# Editing a helical minibinder against a MobC family mobilization protein

The site on this target, a MobC family plasmid mobilization relaxosome protein from Eubacteriales, is a long helical surface where leucines, isoleucines and aromatic rings lie among serines, asparagines and an arginine. A binder has to cover the nonpolar groups without leaving their polar neighbours buried and unpaired.

Target sequence: MSRLNEELKIRISPEDKERIKLKMEDAGILTMSAYVRKMALDGICIRLDLKDVRQLTVMLRRCSDNLNQYAKRANETGSIYAVDIEDLQKRLDEIWELSRQSLASLAAIR

Starting binder, 72 residues: SKEMLKKLAEEFVEQVIAFPKNQIEKLEKQKKTASKGGKKSIQRLINVLKIFYKNASKDLLSDLAGLIKALN

The two are predicted to dock like this:
Amino acid sequence: MSRLNEELKIRISPEDKERIKLKMEDAGILTMSAYVRKMALDGICIRLDLKDVRQLTVMLRRCSDNLNQYAKRANETGSIYAVDIEDLQKRLDEIWELSRQSLASLAAIR
Amino acid sequence: SKEMLKKLAEEFVEQVIAFPKNQIEKLEKQKKTASKGGKKSIQRLINVLKIFYKNASKDLLSDLAGLIKALN
């Protein structure tokens, strides 16, 4: 490993500093710099993108709204269009694909 | 932090699985007061959701279990 020639300066709250010290004790690591370096280089990073969570929420809301409309028409007319069934299936497939991709991203963090 | 990742993944999967279940419950209530044709039409929507719920529960829970095992 190369010499440690560079400095990294970070600001943290007193509460976070105490939490880091507890985690250092659990890991048996004696210095803050060694712990921070190890976690930054080797640690698991949270990769669940807030964009994916927002997109899931939008997809679920749109699917719910469309289901309400399809059910209302079914109650009023006694029938449902084939295209509405196809739309529901498509929206559910999209929700499924996003969910699988999000979990795969988390699994790849290792 | 591994416990946080496990928690987030569990909540994410639960949200996706709960959605079709919640929509089915709403549609069952609407079906009770619908006409004969309306009941049949609403049941078609319910059946699509049931297929999604069955497949999503199997596959997403399997993926989640694999993620949890990998994080241990």

All structures and binding outcomes described here were computational predictions, not measurements. Each mutant was built from and compared with the reference, the best design up to that point.

## Q15→N, Q23→V and F52→M

In the starting binder, Q15 on helix 1 lay against target L60, Q23 against target S64 and L67, and F52 on helix 2 against target L92 and W96. For the mutant carrying Q15→N, Q23→V and F52→M, predicted affinity fell sharply. No reliable binding arrangement emerged. Shorter side chains and a lost ring may have left gaps, but no single edit could be blamed.

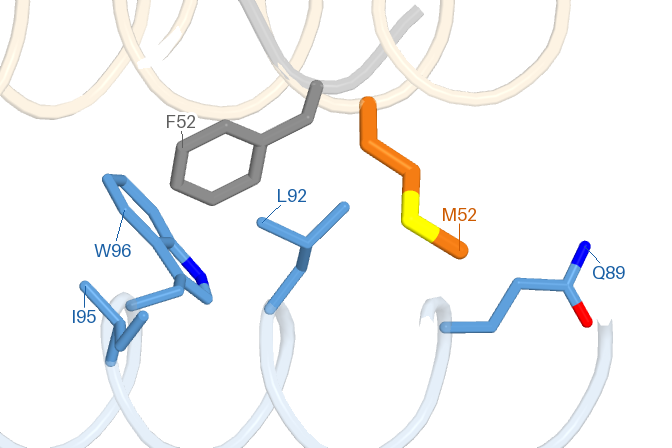
F52→M near target L92, I95 and W96, overlaid on the earlier pose, with the old side chain gray, the new one orange and target residues blue. Here and below, any dashes link polar atoms that lie close in one sampled model; the text follows the consensus of the predictions, so the two can differ.

## V16→Q

V16, on helix 1, touched target L56. Per the model, V16→Q probably boosted affinity, and the mutant became the reference. Q16 formed a hydrogen bond to target S99, while binder F12 gained contact with target L103. The longer amide apparently supplied a partner for a hydroxyl that valine could not satisfy.

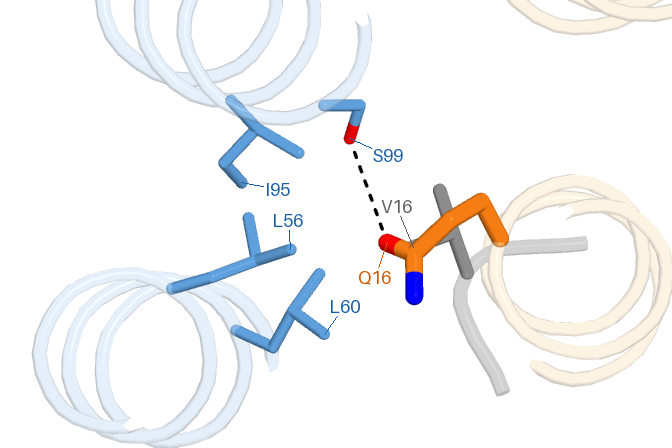
V16→Q beside target L56, L60, I95 and S99.

## Q16→D, L45→F and D59→N

Q16 bonded to target S99, while on helix 2, L45 touched target Y70 and I80, and D59 touched target W96. The binder was changed by Q16→D, L45→F and D59→N. A large predicted impairment of binding followed.

D16 kept the serine bond, N59 stayed against the tryptophan, and F45 additionally reached target L67, D84, I85 and L88. However, binder F12 lost target S99 and L103 and moved toward target D52 and V53, and binder S41 lost its bond to the backbone of target G78. The bulkier ring or shorter acid may have shifted the binder, so that new local contacts came at a cost elsewhere.

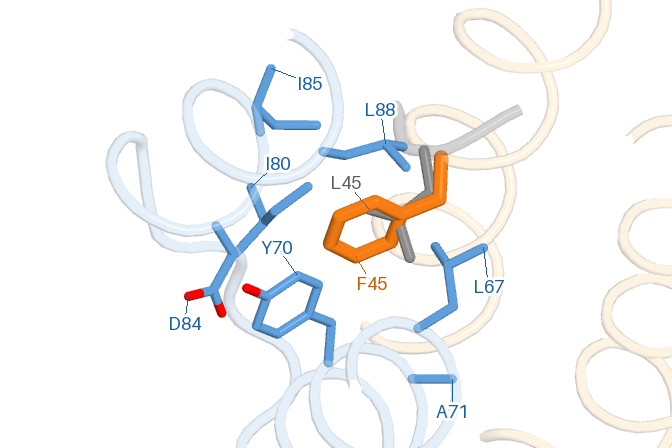
L45→F among target L67, Y70, I80, D84, I85 and L88.

## L67→H

Binder L67, late in helix 2, rested on target L106 and A107. With L67→H, the binder was expected to bind about equally well, and the reference was retained. H67 lay against target L103, A104 and A107, and binder L64 also reached target L103. One set of contacts seemed to have been traded for a comparable one.

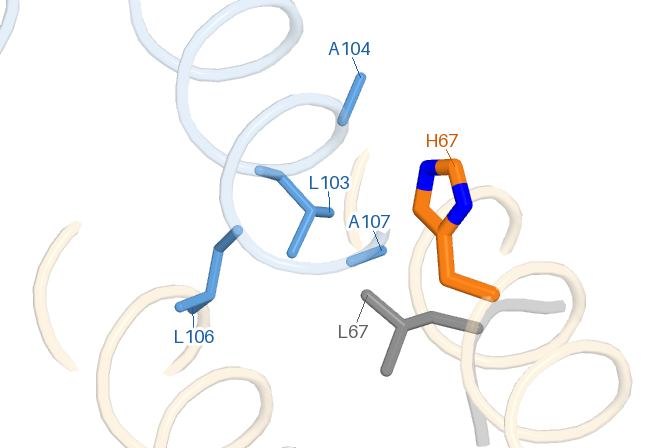
L67→H beside target L103, A104, L106 and A107.

## F19→Q, F52→L and L67→N

F19, on helix 1, covered target L60 and C63. F52 touched target L92 and W96, and binder L67 touched target L106 and A107. For the F19→Q, F52→L and L67→N mutant, computed affinity dropped steeply. Its placement was too uncertain to assign contacts. Removing two rings and introducing two amides plausibly stripped away too much nonpolar surface.

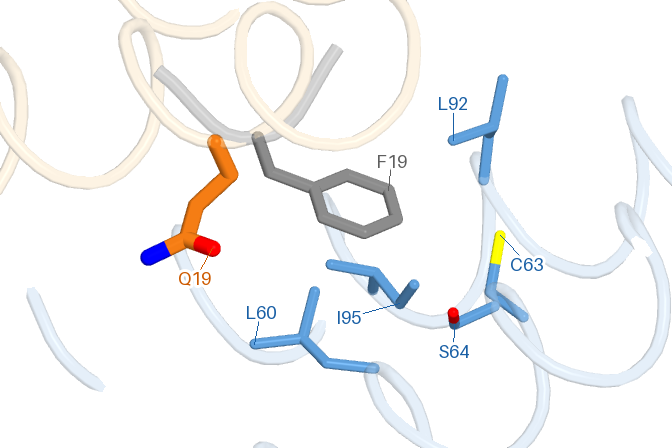
F19→Q near target L60, C63 and S64.

## N55→D and L67→H

N55, on helix 2, had no persistent target contact, and binder L67 lay on target L106 and A107. According to the model, N55→D with L67→H probably left affinity about unchanged, and neither was adopted. H67 repeated its earlier contacts. D55 found no lasting partner, which may explain why its charge mattered little.

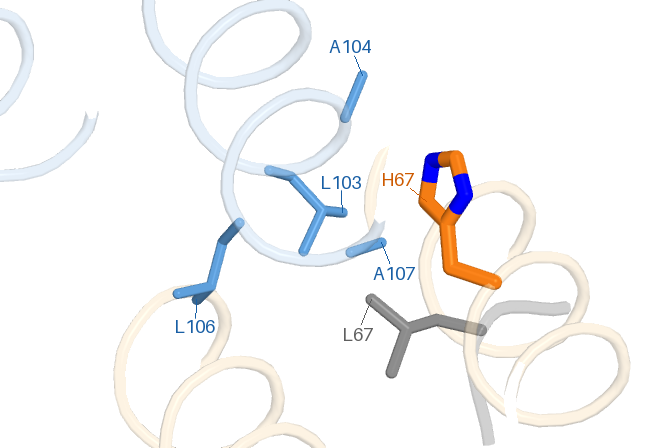
L67→H with target L103, A104, L106 and A107.

## Q23→E and L67→H

Q23 rested against target S64 and L67, and binder L67 against target L106 and A107. The binder received Q23→E and L67→H. Predicted binding was enhanced, and both edits entered the reference.

E23 kept its packing and added a hydrogen bond to target S64, while H67 again met target L103, A104 and A107. Because L67→H alone had been neutral, the gain pointed to E23, whose carboxylate is a strong acceptor for a serine hydroxyl. Cooperation between the edits remained possible.

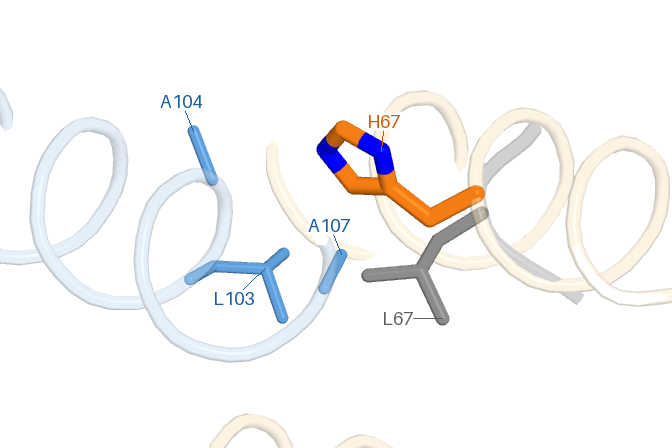
L67→H near target L103, A104 and A107, with the old binder overlaid on the new pose.

## V13→I, L45→Q and F52→M

V13, on helix 1, touched target L103, L45 touched target Y70 and I80, and F52 lay on the target patch around L92. With V13→I, L45→Q and F52→M, the binder was predicted to bind far worse. The complex could not be modelled with confidence. An amide at a nonpolar contact and a flexible chain in place of a ring were both plausible causes.

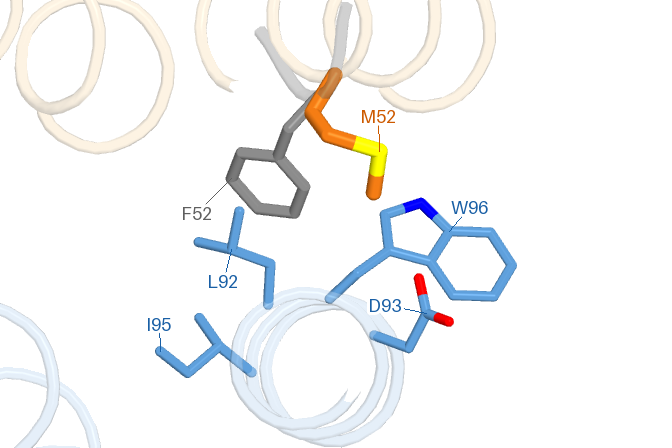
F52→M near target L92, D93, I95 and W96, overlaid on the earlier pose.

## V48→I, A56→F and L61→E

On helix 2, V48 touched target L88, A56 only grazed target W96, and L61 had no lasting target contact. For the V48→I, A56→F and L61→E mutant, predicted affinity rose, and all three edits were carried forward.

I48 reached target I85 as well as L88, F56 lay against target W96 and S99, and E61 stayed clear of the target. Binder R44, F52 and D59 lost packing against target I80, W96 and R100, respectively. The larger nonpolar side chains probably filled spare room, though their contributions were not separated.

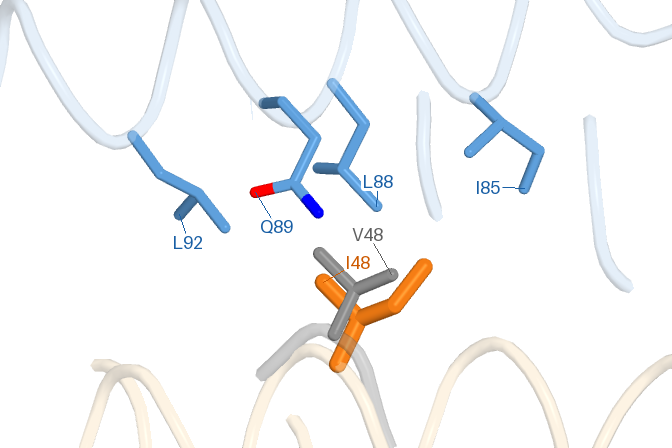
V48→I beside target I85, L88, Q89 and L92.

## F52→L and D63→T

F52 now touched target L92, and D63, on helix 2, formed a salt bridge with target R100. Per the model, F52→L with D63→T probably lowered affinity greatly.

L52 contacted target L92 and W96, while T63 met target L103 and offered no charge to the arginine. Binder L45, I48 and L49 lost target I80, L88 and L92, respectively. New hydrogen bonds from binder S35 and S41 to target N75 and the S79 backbone apparently did not compensate for the lost ion pair and looser packing.

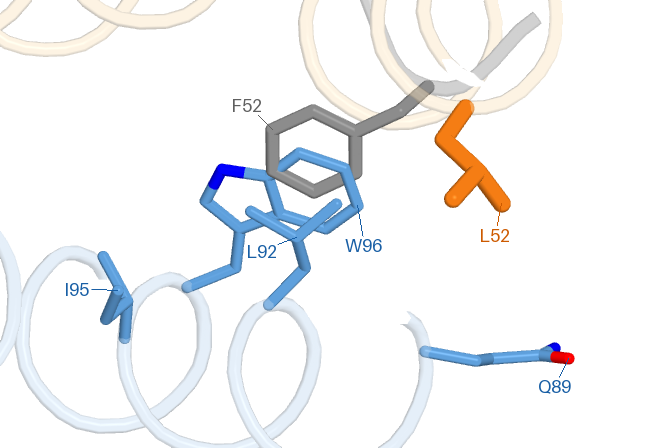
F52→L beside target Q89, L92, I95 and W96.

## S41→A

S41, early in helix 2, hydrogen-bonded to the backbone of target G78 and touched target S79 and I80. The binder was changed by S41→A. No net effect on binding was predicted, and serine was kept. A41 lost the bond but contacted target A74, S79 and I80, suggesting that packing against this loop could stand in for it.

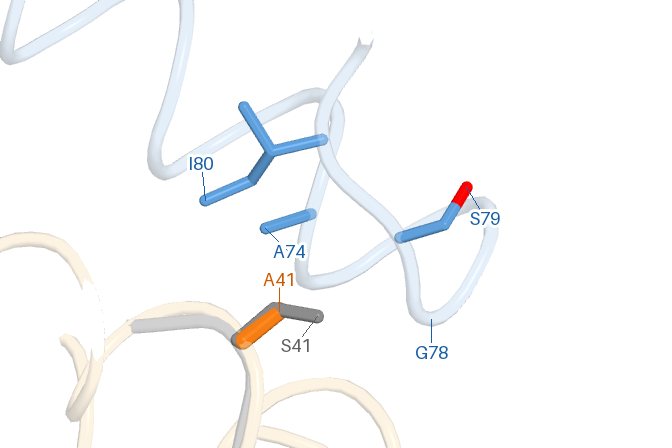
S41→A beside target A74, G78, S79 and I80.

## S41→A and D59→E

S41 bonded to target G78, while D59 both touched and hydrogen-bonded to target W96. With S41→A and D59→E, the binder was expected to bind about as well as the reference, which stood. A41 behaved as before. E59 kept its tryptophan packing but exchanged the hydrogen bond for a salt bridge with target R100, seemingly an even trade.

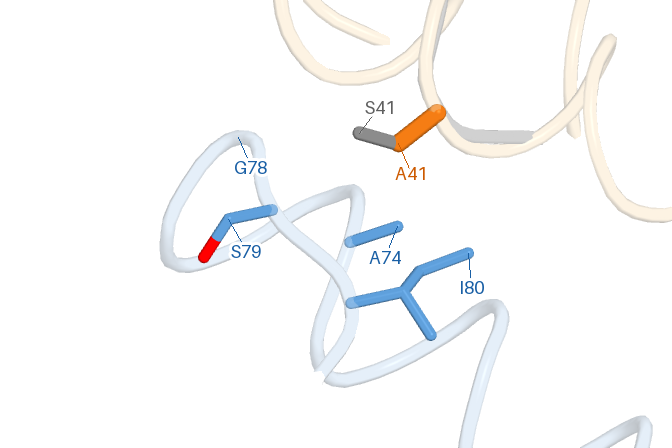
S41→A with target A74, G78, S79 and I80.

## F12→L and F52→L

F12, on helix 1, spanned target L56, S99, S102, L103 and L106, and F52 touched target L92. For the F12→L and F52→L mutant, modelled affinity fell sharply.

L12 retained only target S102 and L103, while L52 contacted target L88 and L92. Binder F56 also lost target S99, and binder L60 lost target R100. Leucine seemed too small to cover the patch beneath F12, although the second edit may have shared responsibility.

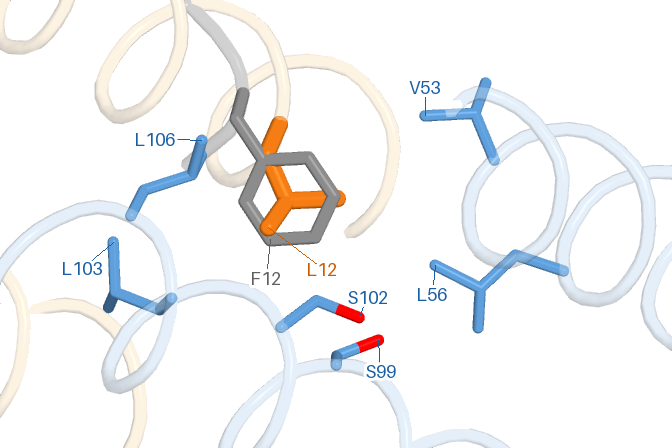
F12→L among target L56, S99, S102, L103 and L106.

## A9→L

A9, on helix 1, made only glancing contact with target L103 and L106. The model indicated that A9→L probably made little difference to affinity, and it was not adopted. L9 settled against target L103, L106 and A107, but binder L5 lost target I109 and binder L64 lost target L103. The added bulk may simply have displaced existing contacts.

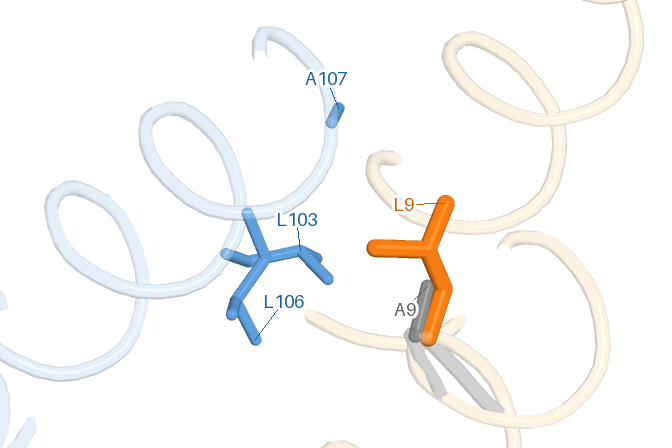
A9→L beside target L103, L106 and A107.

## S41→Q

S41 lay against target S79 and I80, bonded to the G78 backbone. The edit was S41→Q. Predicted binding stayed about level, leaving the reference in place. Q41 contacted target A74, S79 and I80 without the bond, and binder D59 gained a salt bridge with target R100. As with alanine, the result suggested a forgiving position.

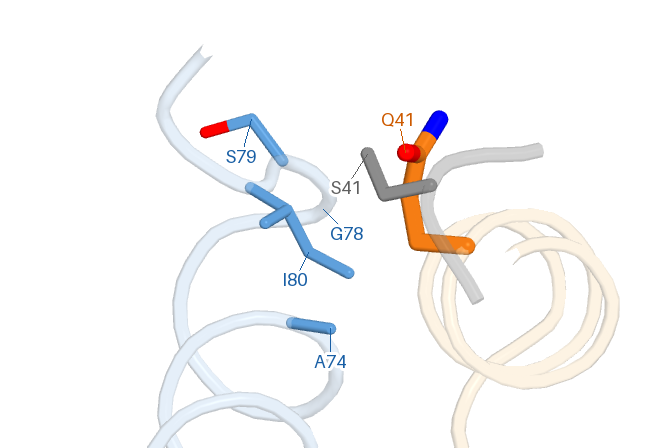
S41→Q beside target A74, G78, S79 and I80.

## Q30→K and D59→S

Q30, on helix 1, hydrogen-bonded to target N68, and D59 bonded to and rested on target W96. With Q30→K and D59→S, the binder was predicted to bind much worse. No dependable pose was obtained. Both hydrogen bonds may have been disrupted, and an acid near target R100 was removed, but the causes could not be separated.

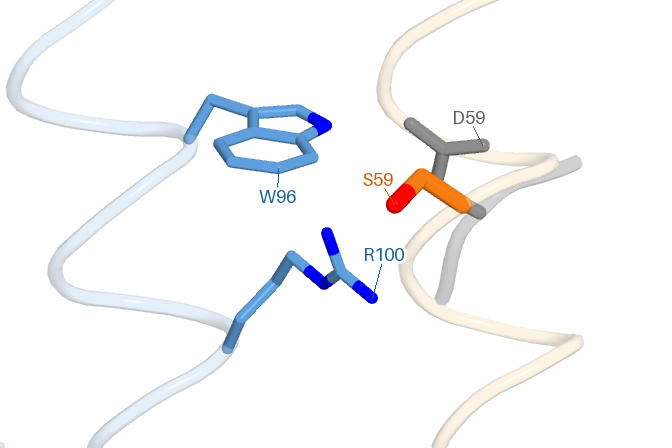
D59→S near target W96 and R100, overlaid on the earlier pose.

## What the target wants from a binder

The best design carried V16→Q, Q23→E, V48→I, A56→F, L61→E and L67→H. It was predicted to bind far better than the starting binder, with a confidently modelled interface.

Final sequence: SKEMLKKLAEEFVEQQIAFPKNEIEKLEKQKKTASKGGKKSIQRLINILKIFYKNFSKDLESDLAGHIKALN

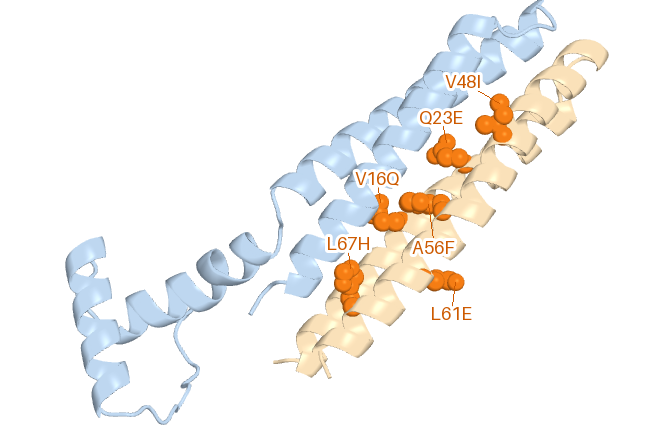
The whole final complex, with the target pale blue, the binder pale orange and side chains that differ from the start as orange spheres.

The predictions favored a nonpolar strip across both binder helices. F12 covered the patch around target L56 and L103, F19 covered target L60 and C63, and L45, I48, L49, F52 and F56 ran from target Y70 and I80 to W96. They also favored polar side chains able to reach a specific partner: Q16 for target S99 and E23 for target S64, alongside the retained Q30 for target N68 and acids at binder positions 59 and 63 near target W96 and R100. Binder positions 9, 41, 55 and 67 tolerated the substitutions tested in the neutral mutants.

The predictions disfavored replacing F12, F19, L45 or F52, or removing either of those acids, although each such edit was tested only alongside others. F52 was the most consistent warning, since every mutant lacking it was predicted to bind far worse. Added bulk was favored where it appeared to fill free space, but extra contacts alone did not ensure better predicted binding.